# Mutating an antibody Fv against a Bacteroidota ferredoxin

The target, a ferredoxin from Bacteroidota: MINITIIDQDNNEHKIELDENCGLNLMEVCKTNDIDVEGVCGGMALCATCHCLVESNHKLEKKQDAEIAMLNQCFNLEKNSRLSCQIQVSKEIDGLNIRLIGDY

The starting Fv, numbered sequentially along each chain: VH: EVKLEESGGGLVQPGGSMKLSCAASGFDFEVYPMDWVRQSPEKGLEWVAEINTEEAGNAIHYAESVKGRFTVSRDDSKSSVYLQMNSLRAEDTGIYYCSGIAGKYWGQGTLVTVSA VL: QVVLTQSPGIMSASPGEKVTITCSASSSIIFFYWFQQKPGTSPKLWIYSASKLASGVPARFRGSGSGTSYSLTISRMEAEDAATYYCQQNSYFPRTFGGGTKLEIK

This is the structural model for those sequences.
């Protein structure tokens, strides 16, 4: 079991306990926990609606070309920007803090 | 307030060289790719070059019409992007813009005239 | 490279008329934009992500389309809408613009 924190677009904090082998990405975690996120692309990095900021110190997997291309279209890009659909639940993300930003 | 300001344009003979600069302010310059776009009455808007961020491996792309003659570069410490133009041709004449944040912001443009 | 073909090249519309400008792509694209430009000024981002209005754009404008076929619609032409409109794709290198549509007021 791992624990993560998600701050939604209304600035509400959600502390979530997960099975590290659940096979979900963080966009899917939000949806299954009724956290409002617009992941219309199904986790394929085809839209910026799952834009989030990683606010903790984790060594995440390197961004793929599709994620970089999508993030480059965002008006609110920051150094710690990721797409939540590109962050897989794993043992390596225990203690992760993210803030949902969405599409601007 | 986001601001992009191009400079360095002017009159130059065919075969000559010129360097354009674009100074940026009001946003986190180092996290965005930067583009050069030019405009002429004959061709309208024409994308010229893009330089990406250090995080994206400093990837550079050119339009085929300028490849081998133009070099784009950036200096994040000065929030500036540059376009070195060599072997200039009459068809390179136009207004040169820098553009950032997915085309949300454009500078005022700097005129480059290549004429004998 | 992806060729964007705008139609028409030039058109006129009377105040209150509905205006439709089209842009077709030679292959399927994802990142699609419209820019408005008036003489003596820089292009302005008008519509992004095919259908989202940029800040300050009047609600009478609408963008639609996906894949290879895109359009910009003005529900009721106003004199201030007279301008040149460019489409752009940002999905592939080289980035490409359409040839422009000059919209004039009658």
């Amino acid at each position: 079991m791992i624990n993560i924190t998600i701050i939604d677009q209304d600035n509400n904090e959600h502390k979530i306990e997960l099975d590290e082998n659940c096979g979900l990405n963080l966009m899917e975690v939000c949806k299954t926990n009724d956290i409002d996120v617009e992941g219309v692309c199904g986790g394929m990095a085809l839209c910026a609606t799952c834009h989030c900021l990683v606010e903790s110190n984790h060594k995440l997997e390197k961004k793929q070309d599709a994620e970089i291309a999508m993030l480059n279209q965002c008006f609110n890009l920051e150094k710690n920007s990721r797409l939540s659909c590109q962050i897989q639940v794993s043992k390596e993300i225990d203690g992760l803090n993210i803030r949902l930003i969405g599409d601007y | 307030e986001v601001k992009l300001e191009e400079s360095g344009g002017g009159l130059v003979q065919p075969g000559g060289s010129m360097k354009l600069s674009c100074a940026a302010s009001g946003f986190d310059f180092e996290v965005y790719p930067m583009d050069w776009v030019r405009q002429s009455p004959e061709k309208g808007l024409e994308w010229v070059a893009e330089i990406n961020t250090e995080e994206a491996g400093n990837a550079i792309h050119y339009a085929e019409s300028v490849k081998g003659r133009f070099t784009v570069s950036r200096d994040d410490s000065k929030s500036s992007v540059y376009l070195q133009m060599n072997s200039l041709r009459a068809e390179d004449t136009g207004i040169y813009y820098c553009s950032g944040i997915a085309g949300k912001y454009w500078g005022q443009g700097t005129l480059v005239t290549v004429s004998a | 490279q992806v060729v964007l073909t705008q139609s028409p090249g030039i058109m006129s519309a009377s105040p209150g008329e509905k205006v439709t400008i089209t842009c077709s792509a030679s292959s399927s694209i994802i990142f699609f934009y419209w820019f408005q430009q008036k003489p003596g000024t820089s292009p302005k981002l008008w519509i992004y992500s095919a259908s989202k209005l940029a800040s300050g754009v009047p609600a009478r404008f609408r963008g639609s389309g996906s894949g290879t076929s895109y359009s910009l619609t003005i529900s009721r032409m106003e004199a201030e809408d007279a301008a040149t409109y460019y489409c752009q794709q940002n999905s592939y290198f080289p980035r490409t613009f359409g040839g422009g549509t000059k919209l004039e007021i009658k």

All structures and changes in binding described here were computed, and none was checked by experiment.

1. The first mutant had aspartate in place of heavy Glu55, glutamate in place of heavy Gly57 and valine in place of heavy Ile101. Glu55 had paired with target Lys63, Gly57 had no steady partner, and Ile101 lay against target Phe75. Predicted affinity was higher, and this became the parent sequence. Both contacts survived, and heavy Glu57 formed a salt bridge with target Lys62, plausibly the source of the gain, although the mutations were not separated.

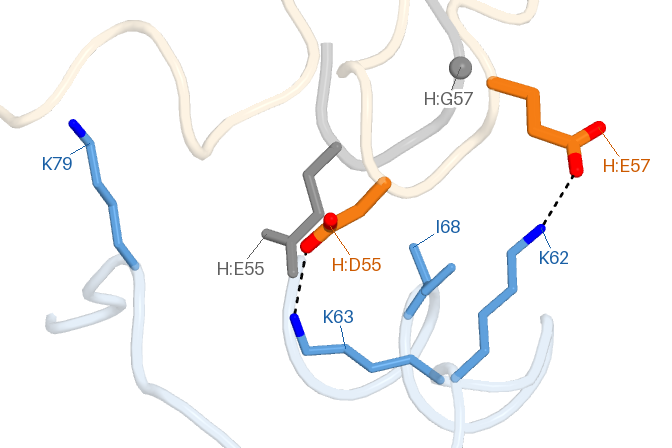
Heavy Asp55 and Glu57 near target Lys62 and Lys63, with old side chains gray, new ones orange and target residues blue. The close-ups each come from a single predicted structure, whose polar contacts are dashed; some don't hold up in repeat predictions, and the text doesn't count them.

2. Glutamine went in place of heavy Glu30, which formed a salt bridge with target Lys79, and glycine in place of heavy Asn52, which grazed target Asn72. Predicted binding was essentially unchanged, and the parent sequence stayed. The bridge was gone, suggesting that it contributed little, though a new contact between heavy Val31 and target Glu78 may have compensated.

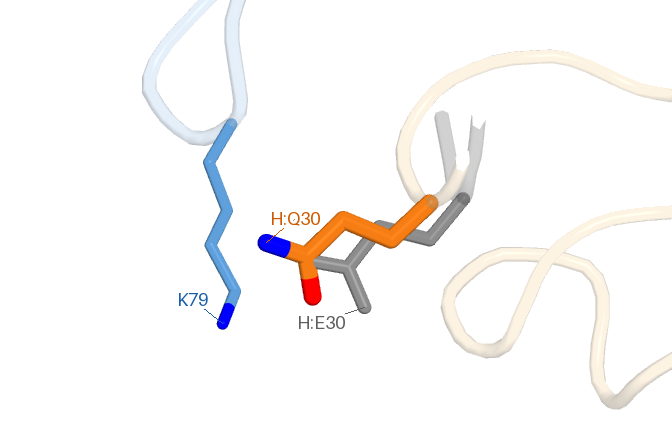
Glutamine in place of heavy Glu30, beside target Lys79.

3. This mutant carried asparagine in place of heavy Asp28, which brushed target Glu78 and Lys79, and threonine in place of light Ser51, which had no lasting contact. The modelled interaction got stronger, and both mutations were kept. Heavy Asn28 hydrogen-bonded to target Glu78, while light Thr51 remained unengaged. A neutral amide probably suited that acidic neighbor better than another carboxylate.

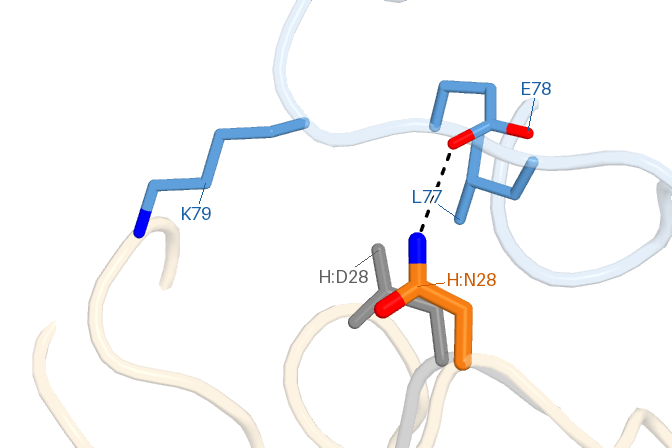
Asparagine in place of heavy Asp28, near target Leu77, Glu78 and Lys79.

4. Isoleucine in place of heavy Val101 came with leucine, asparagine and aspartate in place of light Phe31, Lys52 and Asn90. On the target, the valine had touched Phe75, the phenylalanine Ala69, Met70 and Gln73, the lysine Asp103, and the asparagine, faintly, Gln73. Predicted affinity was much lower, and the mutant was dropped. It could not be placed reliably on the target, so no contacts explained the loss.

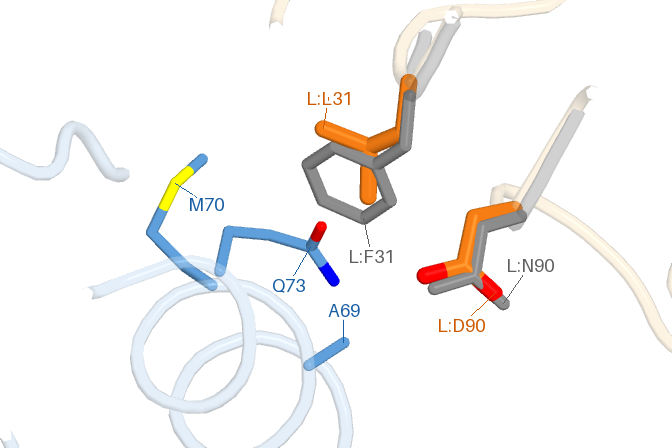
Light Leu31 and Asp90, overlaid on the parent's pose near target Ala69, Met70 and Gln73.

5. Three reversions put aspartate, glutamate and glycine in place of heavy Asn28, Asp55 and Glu57, the respective partners of target Glu78, Lys63 and Lys62. They were predicted to destabilize the complex greatly and were discarded. Heavy Glu55 still reached target Lys63, but the other salt bridge and the hydrogen bond disappeared, which likely accounted for the cost.

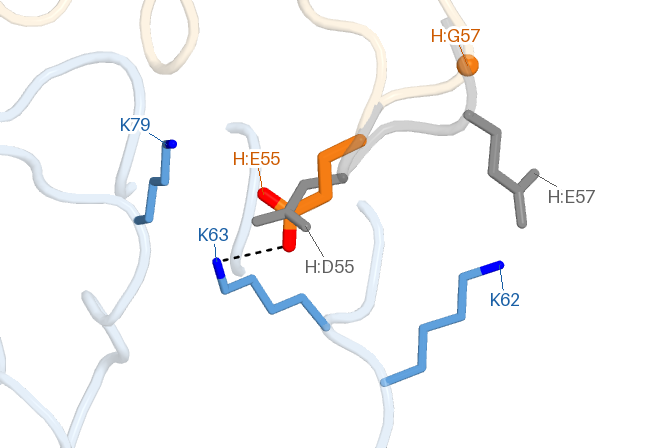
Glutamate and glycine in place of heavy Asp55 and Glu57, near target Lys62 and Lys63.

6. Isoleucine went in place of heavy Val31, which rested on target Leu77, Glu78 and Lys79, with asparagine, methionine and histidine in place of light Lys52, Ala54 and Phe93. Of those three, only the lysine had a partner, target Asp103. Predicted binding was improved, and all four mutations entered the parent sequence. Heavy Ile31 kept the same neighbors, light Met54 reached target Phe75, and light Asn52 and His93 made no steady contact. Added hydrophobic packing may have outweighed the lost salt bridge.

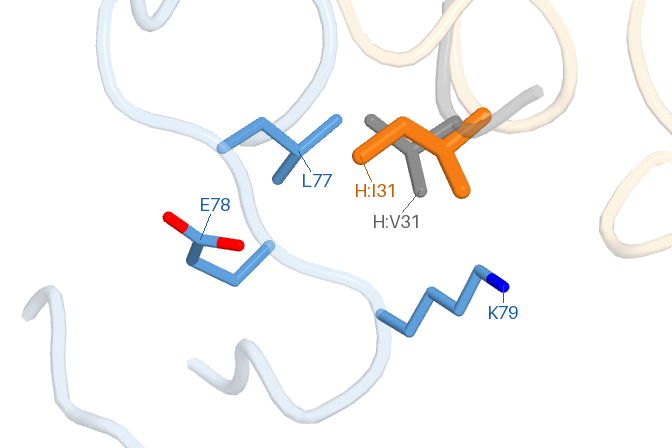
Isoleucine in place of heavy Val31, beside target Leu77, Glu78 and Lys79.

7. Next came serine and threonine in place of heavy Val101 and Lys104, and tryptophan and asparagine in place of light Tyr33 and Tyr48. Light Tyr33 had hydrogen-bonded to target Gln73, and the others had flanked target Phe75. The modelled interaction got far weaker, so the parent sequence stood. No dependable binding geometry emerged, although small polar residues would be expected to cover a phenyl ring poorly.

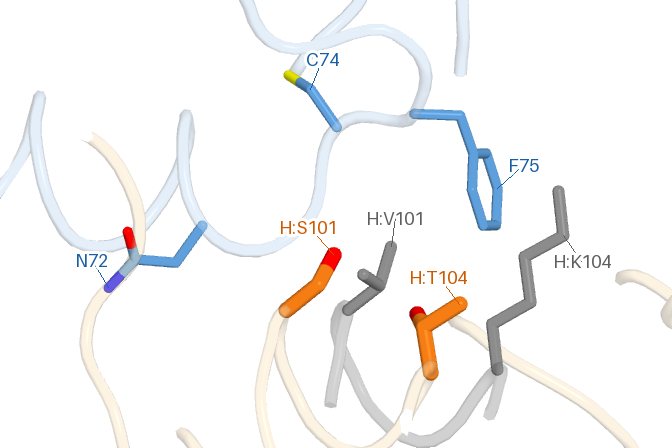
Heavy Ser101 and Thr104, with target Asn72, Cys74 and Phe75.

8. Asparagine was put in place of heavy Asp55, the partner of target Lys63, and leucine in place of light Phe31, which covered target Ala69, Met70 and Gln73. Predicted binding was sharply reduced, and neither was kept. The neutral amide lost the salt bridge, and the smaller leucine no longer reached target Ala69. Either could have mattered.

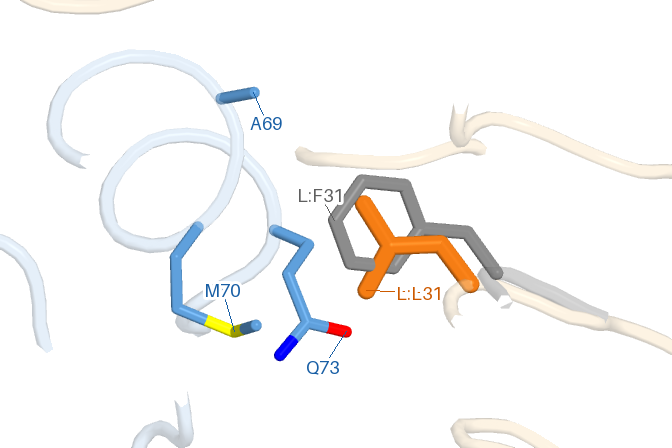
Leucine in place of light Phe31, near target Ala69, Met70 and Gln73.

9. This mutant had valine in place of light Ile30, which skimmed target Leu46, and asparagine in place of light Tyr33, hydrogen-bonded to target Gln73. Predicted affinity stayed about level, and the parent sequence was retained. Neither new residue engaged the target, so both contacts appeared dispensable.

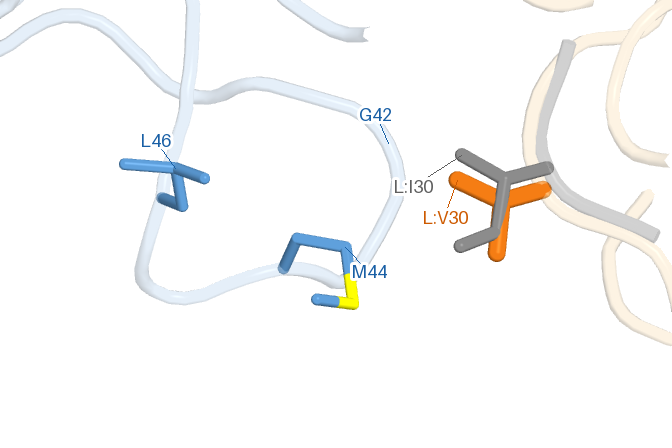
Valine in place of light Ile30, with target Gly42, Met44 and Leu46.

10. Asparagine, serine and isoleucine went in place of light Phe31, Tyr33 and Tyr48. The first two had met the target helix bearing Ala69, Met70 and Gln73, and the third lay against target Phe75 and Tyr104. The combination was expected to reduce affinity severely and was set aside. Light Ile48 kept both neighbors and Ser33 had none, while light Asn31 hydrogen-bonded to the target's Ala69 backbone but lost Met70. Since losing light Tyr33 had been tolerated, the other two rings were likelier causes.

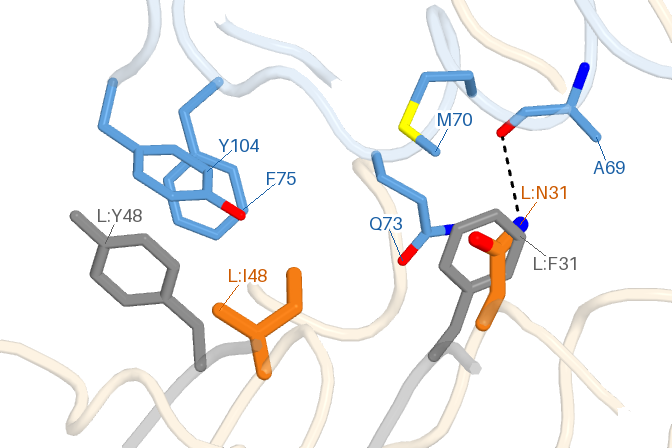
Light Asn31 and Ile48, with target Ala69, Met70, Gln73, Phe75 and Tyr104.

11. Serine, alanine and phenylalanine returned in place of light Thr51, Met54 and His93, of which only the methionine touched the target, at Phe75. Predicted affinity was lower, and the reversions were dropped. Alanine fell short of the ring, which supported a packing role for light Met54 without isolating it.

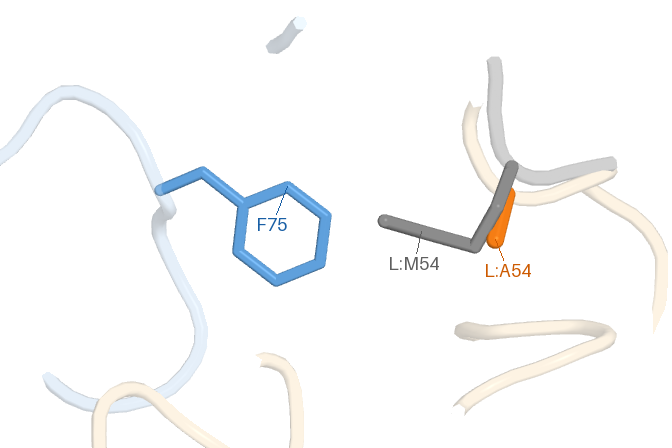
Alanine in place of light Met54, near target Phe75.

12. Methionine in place of heavy Tyr32 was combined with glutamate in place of both heavy Asp55 and light Tyr48. Heavy Tyr32 had lain on target Leu77 and hydrogen-bonded to the backbone of target Cys74, Phe75 and Leu77; the other two had contacted target Lys63, Phe75 and Tyr104. The modelled interaction got much weaker, leaving the parent sequence in place. The salt bridge persisted, but methionine made no backbone hydrogen bonds and light Glu48 lost target Tyr104, so both tyrosines were plausible contributors.

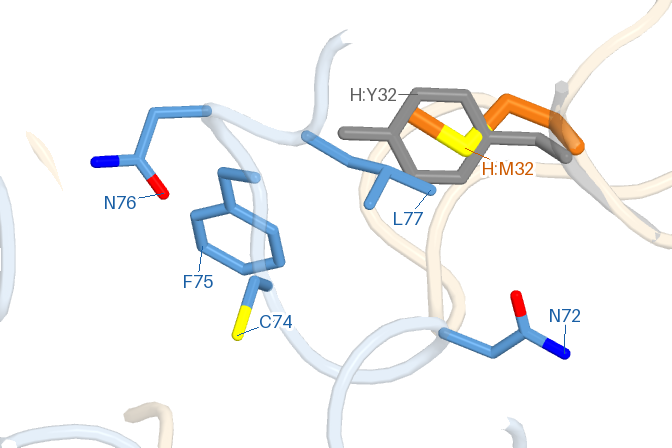
Methionine in place of heavy Tyr32, beside target Cys74 through Leu77.

13. Here methionine stood in place of light Ile30, and arginine in place of light Tyr48 and Asn90. On the target, these had respectively grazed Leu46, lain against Phe75 and Tyr104, and hydrogen-bonded to Gln73. Predicted binding was greatly reduced, and the mutant was discarded. Light Met30 settled against target Leu46, and light Arg48 kept target Phe75 while bonding to Asp103 and the Tyr104 backbone. These gains did not explain the result; perhaps the bulky light Arg90, which lost the hydrogen bond, disturbed the fit around target Gln73.

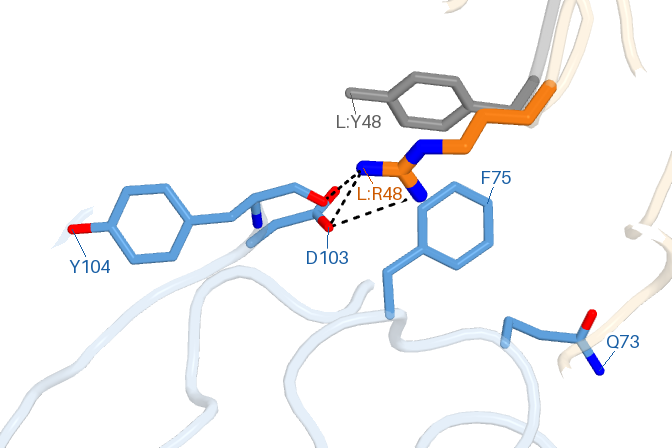
Arginine in place of light Tyr48, with target Gln73, Phe75, Asp103 and Tyr104.

14. Isoleucine and tyrosine went in place of heavy Tyr32 and Val101, and histidine in place of light Tyr33. Their target partners had been the loop from Cys74 to Leu77, Phe75, and Gln73, respectively. The mutations were predicted to destabilize the complex strongly and were not kept. The latter two contacts survived, but heavy Ile32 only brushed target Leu77. This again implicated the backbone hydrogen bonds, though crowding by heavy Tyr101 remained possible.

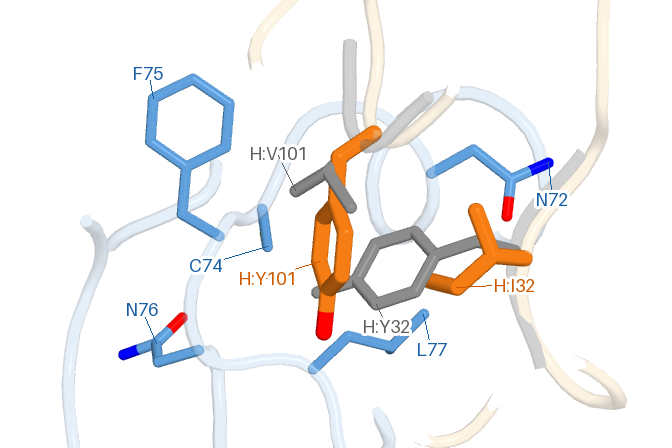
Heavy Ile32 and Tyr101, near target Asn72 and Cys74 through Leu77.

15. Aspartate returned in place of heavy Asn28, by now only grazing target Glu78, and glutamate in place of heavy Asp55, paired with target Lys63. Predicted binding was reduced, and the parent sequence stayed. The salt bridge remained, so repulsion near target Glu78 or the longer side chain may have been responsible. The loss was milder than in mutant 5, hinting at the value of heavy Glu57, although the parents differed.

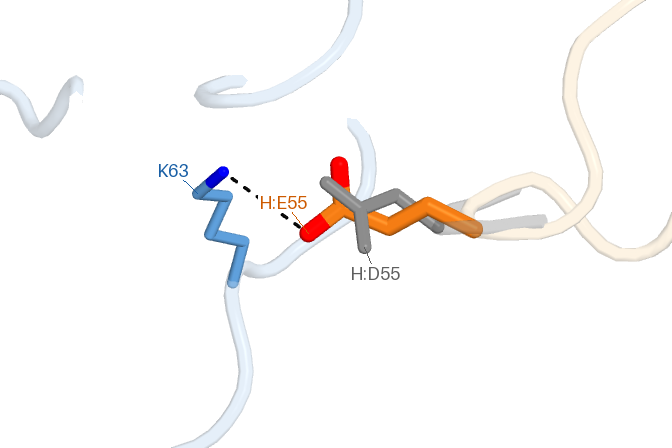
Glutamate in place of heavy Asp55, beside target Lys63.

16. Glutamine went in place of heavy Asn52, which brushed target Asn72, with leucine, threonine and tryptophan in place of light Phe31, Tyr33 and Tyr48, which together touched target Ala69, Met70, Gln73, Phe75 and Tyr104. Predicted affinity was lower, and the mutant was dropped. Heavy Gln52 gained a hydrogen bond to target Asn72, but light Leu31 retained only target Gln73, light Trp48 only target Phe75, and light Thr33 nothing. The lost packing probably outweighed the new bond.

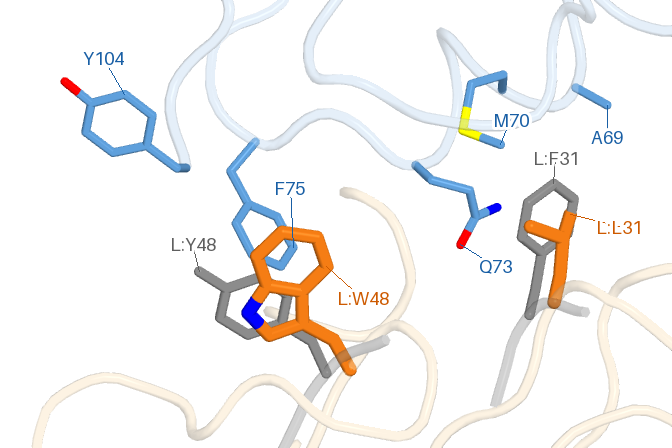
Light Trp48 and Leu31, with target Ala69, Met70, Gln73, Phe75 and Tyr104.

Mutant 6 was the best overall, with far higher predicted affinity than the start and an interface modelled with moderate confidence: VH: EVKLEESGGGLVQPGGSMKLSCAASGFNFEIYPMDWVRQSPEKGLEWVAEINTEDAENAIHYAESVKGRFTVSRDDSKSSVYLQMNSLRAEDTGIYYCSGVAGKYWGQGTLVTVSA VL: QVVLTQSPGIMSASPGEKVTITCSASSSIIFFYWFQQKPGTSPKLWIYSATNLMSGVPARFRGSGSGTSYSLTISRMEAEDAATYYCQQNSYHPRTFGGGTKLEIK

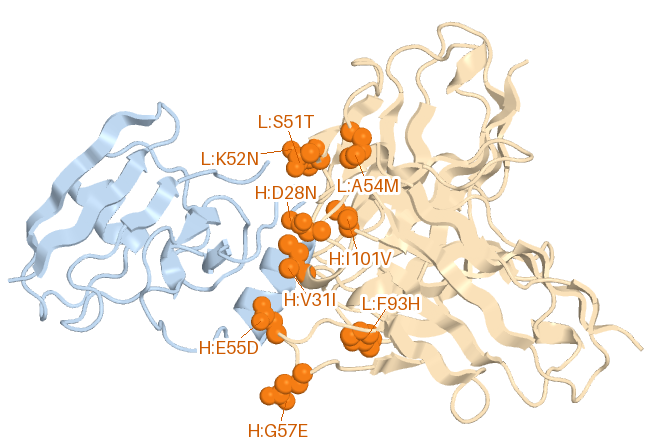
The final complex, with the target pale blue, the binder pale orange and side chains that differ from the start as orange spheres.

The predictions favored nonpolar packing around target Phe75, supplied by heavy Val101, the aliphatic part of heavy Lys104, and light Leu45, Tyr48 and Met54. They also favored heavy Tyr32 for hydrogen bonds to the loop backbone, a branched hydrophobe at heavy 31, and the ring of light Phe31 against the target helix. Acids at heavy 55 and 57 suited target Lys63 and Lys62, and a neutral amide at heavy 28 appeared preferable near target Glu78. The polar contacts of heavy Glu30 and light Tyr33 and Lys52 seemed expendable. Although no mutation was tested alone, the predictions argued against removing those two acids, placing small polar or newly charged residues around target Phe75, or replacing heavy Tyr32, light Phe31 or light Tyr48.